# Mutational analysis of a minibinder against a DUF4145 domain

The binder covers a largely helical surface of a DUF4145 domain-containing protein from Lactobacillales, where exposed hydrophobic side chains lie among charged ones beside the N-terminal loop. The binder has 94 residues and contacts this surface through its first two helices. All structures and outcomes here are computed, so any statement about binding is a prediction from a modeled interface rather than a measurement.

Target sequence: LEQIAGVGYRKALEFLIKDYAISKNSEDEDKIKKMVLGKTIENYLNDFPKLQRLAKAATWIGNDETHYVRRHTNKDVHDMDAFIKSAAQFIAADYDADLADQFINGNNFMPTTN

Starting binder sequence: SRARLLARRFLVRLMAGLLDVAHDAAREEPPTPEEREGIVETMARVASAFRSSGDVEGFFREAERQLRELGRRFPRFREGVEELLALLREERAQ

In silico complex, binder last:
Amino acid sequence: LEQIAGVGYRKALEFLIKDYAISKNSEDEDKIKKMVLGKTIENYLNDFPKLQRLAKAATWIGNDETHYVRRHTNKDVHDMDAFIKSAAQFIAADYDADLADQFINGNNFMPTTN
Amino acid sequence: SRARLLARRFLVRLMAGLLDVAHDAAREEPPTPEEREGIVETMARVASAFRSSGDVEGFFREAERQLRELGRRFPRFREGVEELLALLREERAQ
């Protein structure tokens, strides 16, 4: 398997985005795993347009295996990892909010014996 | 569960941190193809461990193993790997 820099970062972005989408849509796990990454971004990130745009930008750079983007835009693999890190920061903040929600709800929950 | 959400948040931070390890190690010279592949494989393996692990502790153990192997294989990454191992220990102590 070919491991050119942009291809490797594309795989990393794919893991990050798909794991996030699955975390919010666990019933779609098998579907998301098989889905083209661009479709995952389009279908599952609509609630966060800025994250969606960051993920699209990182995908576009990561797909530049022919060097067209690099030659014509001054964007390269280093710009891609900055976009991926920014996407990760958005996702981590959303998980922080989920953790805050769980703390609030956990303090209000009665223990269950179901 | 809360423990699962904490682990997922850590996974996201670990993914970003692995990119930082590669970037920081490559200040003067880009990573070799093998070094880049090592980072990507480590990211994939820790993500897989999270998805397949039945418990959060199993995920943390496998993530630690993968980080130590990365630093063993690639001396340029050792400092960054030790920083990530420190973050892992802090997360487990919560």

Each mutant is built from and compared with the reference, the best design so far. Mutations are always in the binder.

## 1. M15->L + L19->Y

In helix 1, M15 grazes target F15, while L19 packs against target Y9, I84 and K85. The mutant is disfavored by the calculation. L15 reaches target L16, and Y19 keeps target Y9 but trades I84 and K85 for D81. The aromatic ring may fit less well than leucine, although either mutation could be responsible.

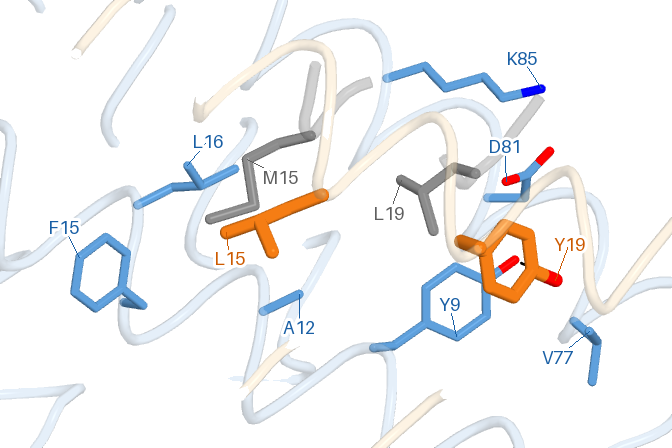
M15->L + L19->Y near target Y9, L16 and D81, with old side chains gray, new ones orange and target residues blue. These views use one predicted model apiece and draw its polar contacts as dashes; the discussion ignores those that don't recur across predictions.

## 2. L6->I + R51->K

L6 in helix 1 rests on target L99. R51 in helix 2 lies against target F15, near the like charge of target K33. This pair is superior by the score and becomes the reference. Both packing contacts persist, but K51 is no longer close to target K33, which may ease repulsion.

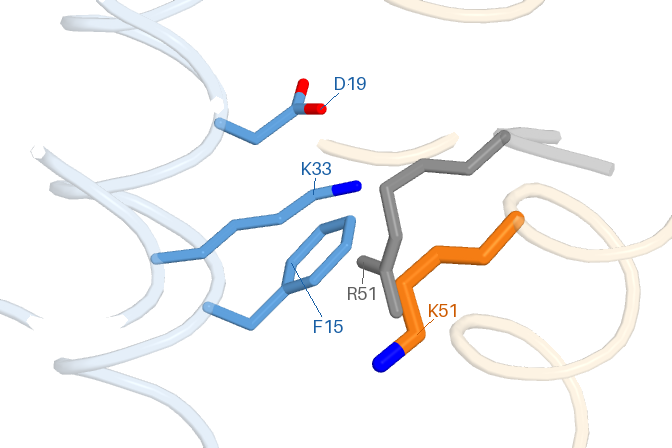
R51->K with target F15, D19 and K33.

## 3. V12->A + R36->K

V12 in helix 1 sits among target L16, A88, I91, A92 and Y95, and R36 in helix 2 forms a salt bridge with target E2. The calculation favors the mutant, and both mutations are carried forward. Binder A12 touches only target A92, while K36 keeps the bridge. The contacts offer no clear explanation for the gain.

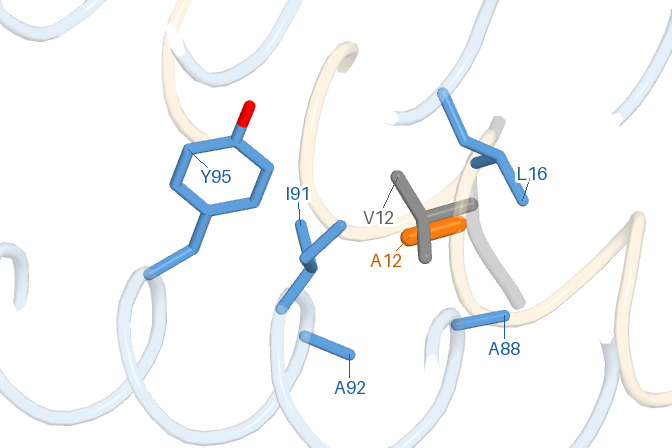
V12->A with target L16, A88, I91, A92 and Y95.

## 4. R13->F + F50->H

R13 in helix 1 pairs with target D96, and F50 in helix 2 packs against target F15. Replacing both is predicted to be severely damaging. No reliable binding arrangement emerges, so the new contacts are unknown. A polar histidine may be a poor partner for target F15, or phenylalanine may be unwelcome beside target D96.

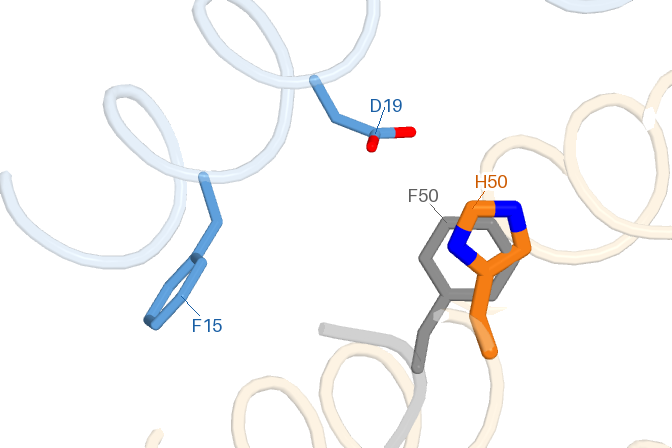
F50->H with target F15 and D19.

## 5. I6->V + D20->L

I6 contacts target L99, while D20, farther along helix 1, forms a salt bridge with target K85. The mutant is far inferior by the score and cannot be placed on the target with confidence. Valine is a conservative change, whereas leucine removes the lysine's charge partner, making D20->L the likelier cause.

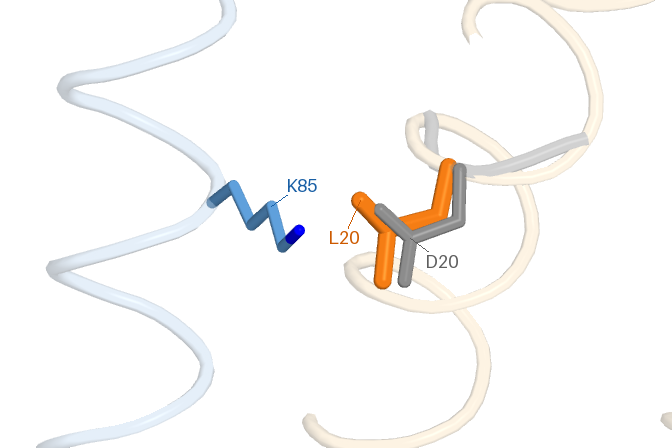
D20->L near target K85, with the mutant laid onto the reference pose.

## 6. V40->D + A44->V

In helix 2, V40 packs against target G8 and Y9, and A44 makes no lasting contact. The changes are predicted to be advantageous and enter the reference. D40 hydrogen-bonds to the backbone of target G6, V7 and G8, while V44 packs on target G8. Binder L11 and A12 also gain contact with target L16, and M15 gains a backbone hydrogen bond to target Y9. A target helix begins at V7, so the aspartate probably caps its exposed amide groups, which valine cannot do.

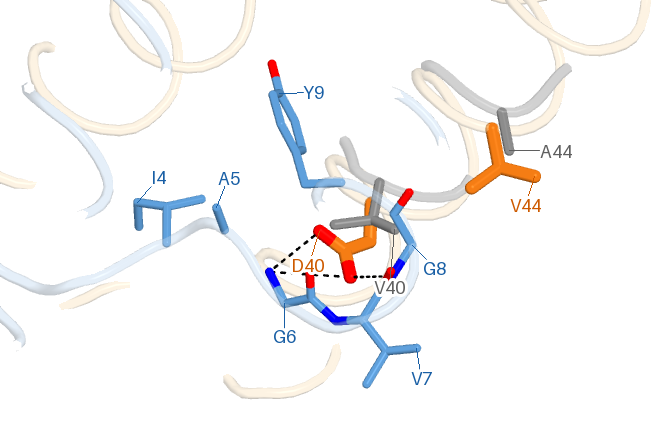
V40->D + A44->V beside target I4 through Y9.

## 7. A12->F + M43->L

Binder A12 touches target L16 and A92, and M43 in helix 2 touches target Y9. The mutant is predicted to be tolerated, with no clear gain, so the reference stays. F12 adds target A88, I91 and Y95, and L43 adds target A12, but some neighboring contacts disappear. The site apparently has room for a ring without requiring one.

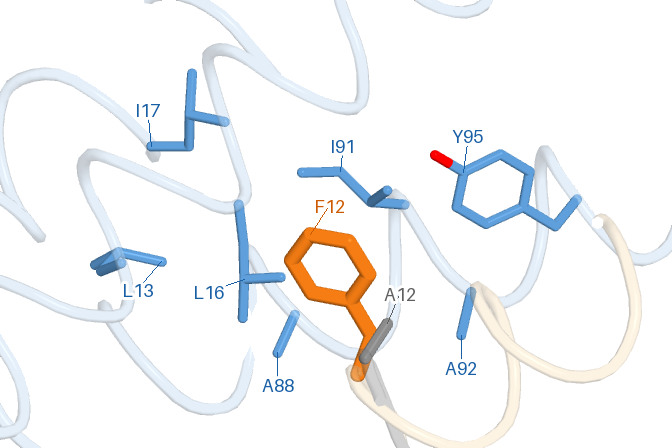
A12->F among target L16, A88, I91, A92 and Y95.

## 8. I6->V + R13->Q

I6 lies on target L99, and R13 forms a salt bridge with target D96. By the score, the mutant is about level with the reference. V6 retains its contact, while Q13 loses the bridge and only brushes target A92. This bridge seems dispensable, and the tolerance of V6 casts further suspicion on D20->L in mutant 5.

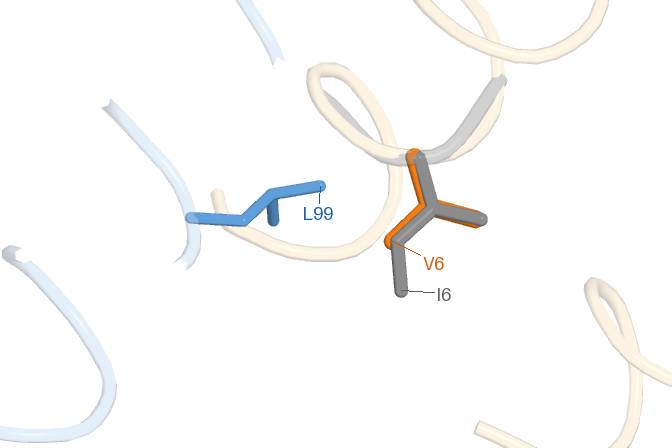
I6->V beside target L99.

## 9. L11->F + R13->K

L11 in helix 1 packs against target F15 and L16, and R13 pairs with target D96. The calculation shows no clear preference. F11 keeps both partners, whereas K13 makes only glancing contact with target A92 and D96. Either hydrophobic residue appears to serve at position 11, and the bridge again seems optional.

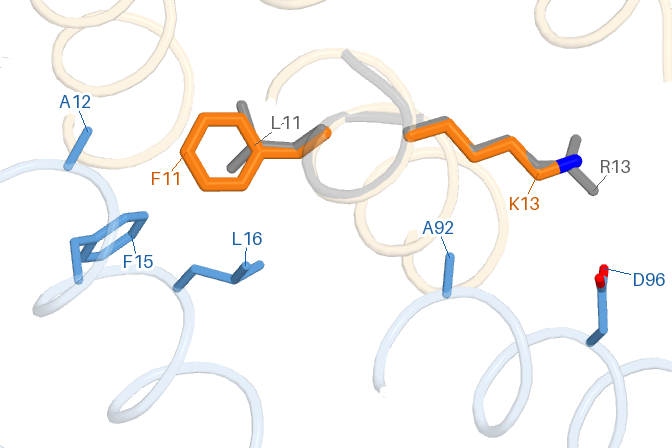
L11->F + R13->K with target F15, L16, A92 and D96.

## 10. R2->M + D20->L

R2, at the start of helix 1, only skims target L99 and Q102, while D20 pairs with target K85. This mutant is strongly disfavored by the calculation. M2 packs on target L99, Q102 and F103, and L20 on target D81, but the binder shifts and its L11 and A12 leave target L16. Both D20->L mutants fare badly, suggesting that the K85 bridge helps hold helix 1 in place.

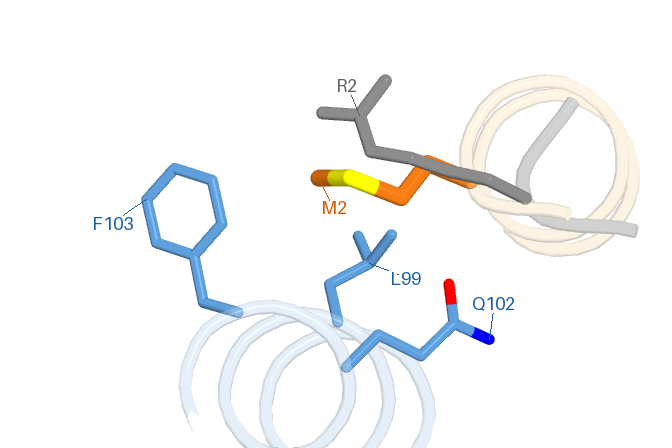
R2->M with target L99, Q102 and F103.

## 11. A12->V + D40->V

Binder A12 contacts target L16 and A92, and D40 hydrogen-bonds to the backbone of target G6 through G8. Restoring both starting valines is predicted to be highly damaging. V12 regains its broad packing, but V40 merely rests on target G8 and Y9, and M15 loses its hydrogen bond to target Y9. Since position 12 accepts even phenylalanine, the missing cap is the more plausible cause, though V12 may contribute.

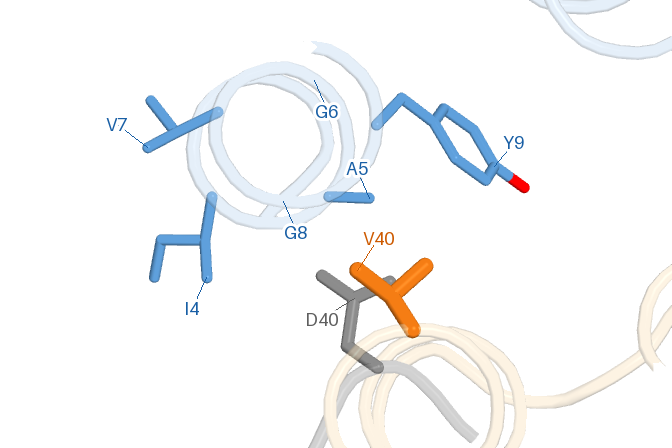
D40->V beside target I4 through Y9.

## 12. L19->Y + M43->Q

L19 now packs against target I4, Y9, D81, I84 and K85, with a backbone hydrogen bond to Y9, which M43 also touches. The pair is inferior by the score. Y19 loses target I4, K85 and the hydrogen bond, and Q43 scarcely reaches target Y9 and A12. As in mutant 1, tyrosine seems to fit poorly, although the polar Q43 may share the cost.

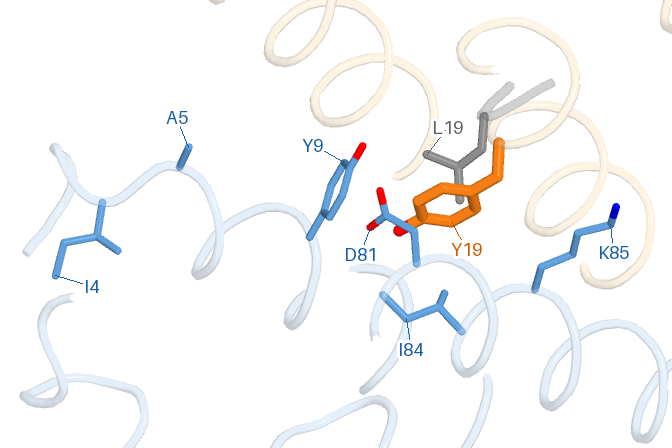
L19->Y among target I4, Y9, D81, I84 and K85.

## 13. R8->E + A16->L

In helix 1, R8 forms a salt bridge with target D19 and packs on target S23 and Y95, while A16 touches target K85 and Q89. The calculation heavily disfavors the mutant. E8 keeps only target Y95. Binder L16 contacts target K85 and A88, while M15 and L19 lose target I84. Charge reversal near target D19 and crowding at position 16 could both contribute.

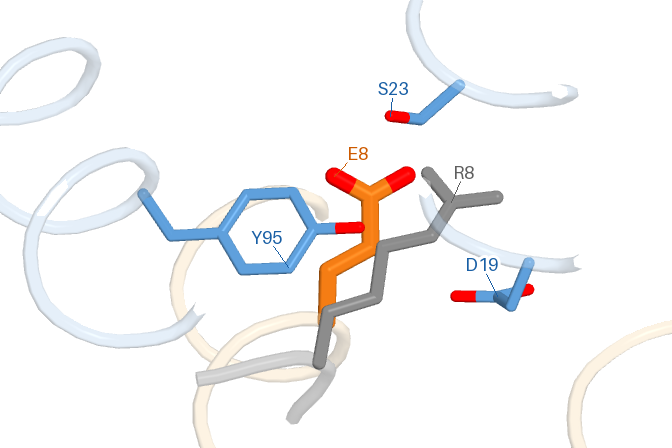
R8->E with target D19, S23 and Y95.

## 14. D40->V + K51->E

D40 binds the backbone of target G6 through G8, and K51 lies against target F15. The combination is predicted to be damaging. E51 maintains its packing, but V40 cannot form the hydrogen bonds, and binder L11 and A12 lose target L16. Loss of the cap again offers a likely explanation.

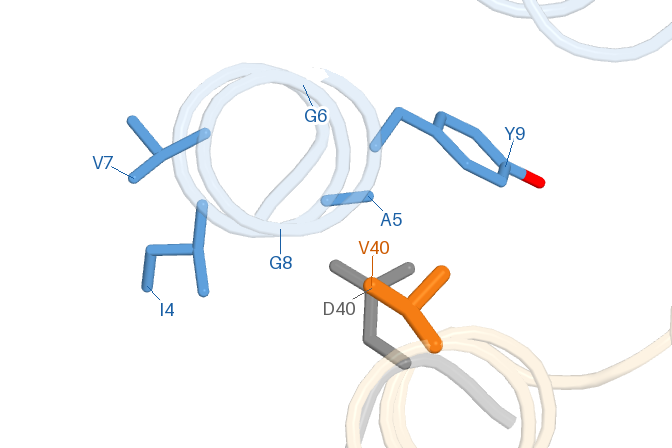
D40->V near target G6, V7, G8 and Y9.

## 15. R8->K + H23->Y

R8 pairs with target D19. H23 in helix 1 packs on target L1, I4 and D81 and hydrogen-bonds to D81. These mutations are predicted to be tolerated, without displacing the reference. K8 preserves the salt bridge, and Y23 keeps the histidine's contacts while adding target H78. Conserving positive charge at one site and a hydrogen-bonding ring at the other seems sufficient.

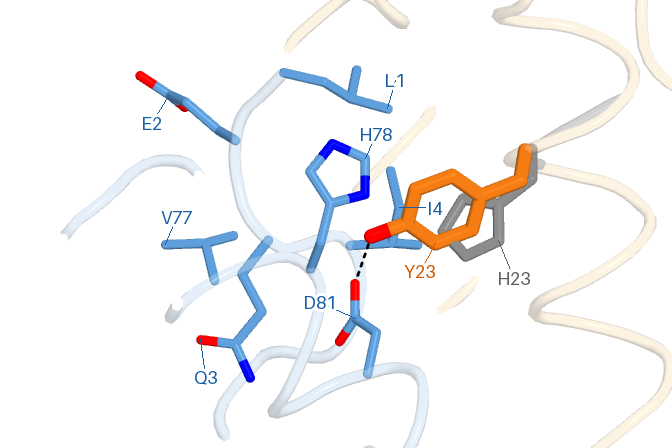
H23->Y with target L1, I4, H78 and D81.

## 16. M15->F + V44->M

M15 packs against target Y9, A12, L13, L16, I84 and A88, and V44 against target G8. The score is essentially unchanged. F15 in the binder keeps all those partners except I84, along with the backbone hydrogen bond to target Y9, and M44 stays on target G8. Both sites appear to accommodate a larger hydrophobic residue.

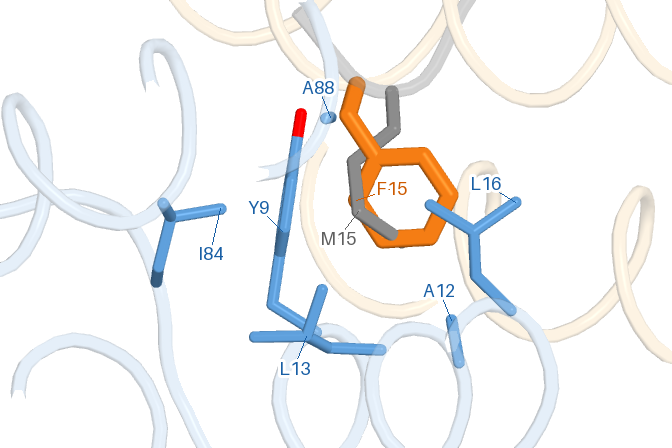
M15->F among target Y9, A12, L13, L16, I84 and A88.

## 17. D40->V + K51->S

D40 caps the target backbone at G6 through G8, and K51 packs on target F15. The mutant is disfavored by the calculation. V40 forfeits the hydrogen bonds, and S51 makes only faint contact with target F15 and K33. Every D40->V mutant falls behind, whatever accompanies it, which points to the aspartate as the main contributor in mutant 6.

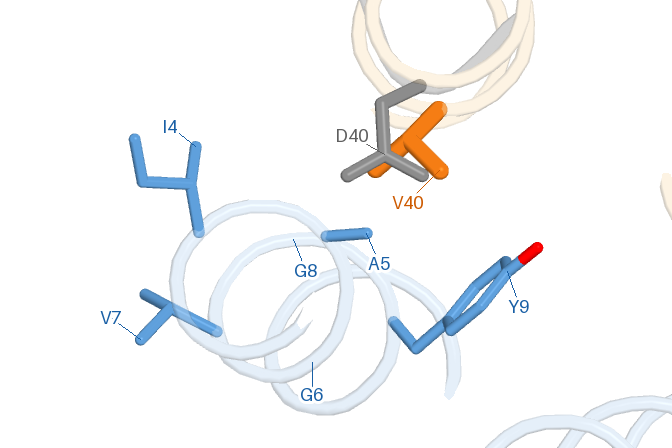
D40->V with target I4 through Y9.

## Final design

The best design is mutant 6, which carries L6->I + V12->A + R36->K + V40->D + A44->V + R51->K. It is far superior to the starting binder by the score, and its interface is predicted with confidence.

Final binder sequence: SRARLIARRFLARLMAGLLDVAHDAAREEPPTPEEKEGIDETMVRVASAFKSSGDVEGFFREAERQLRELGRRFPRFREGVEELLALLREERAQ

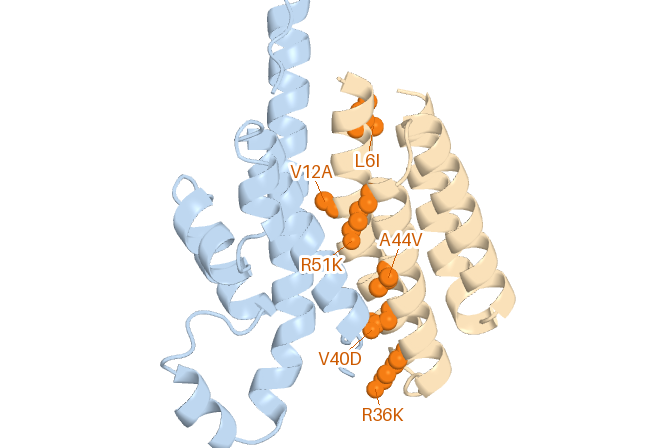
The final complex, with the target pale blue, the binder pale orange and side chains that differ from the start as orange spheres.

## What the predictions favor

The predictions favor a hydrophobic center held by a few polar anchors. The best-supported anchors are binder D40, capping target G6 through G8, and binder D20, paired with target K85. Arginine or lysine at binder position 8 suits target D19, whereas the R13 bridge to target D96 appears optional.

In the center, leucine is preferred at binder position 19, against target Y9 and I84. Binder positions 11 and 15 cover target L16 and its neighbors and accept aliphatic or aromatic residues, while alanine suffices at position 12. At the edges, a branched hydrophobic residue at position 6 suits target L99, and histidine or tyrosine at position 23 suits target D81.

Because every mutation was tested in a pair, individual effects remain inferences. The changes most consistently worth avoiding are valine at binder position 40, leucine at 20 and tyrosine at 19. Glutamate at 8, leucine at 16, phenylalanine at 13 and histidine at 50 also warrant caution, each having appeared only in a strongly disfavored mutant.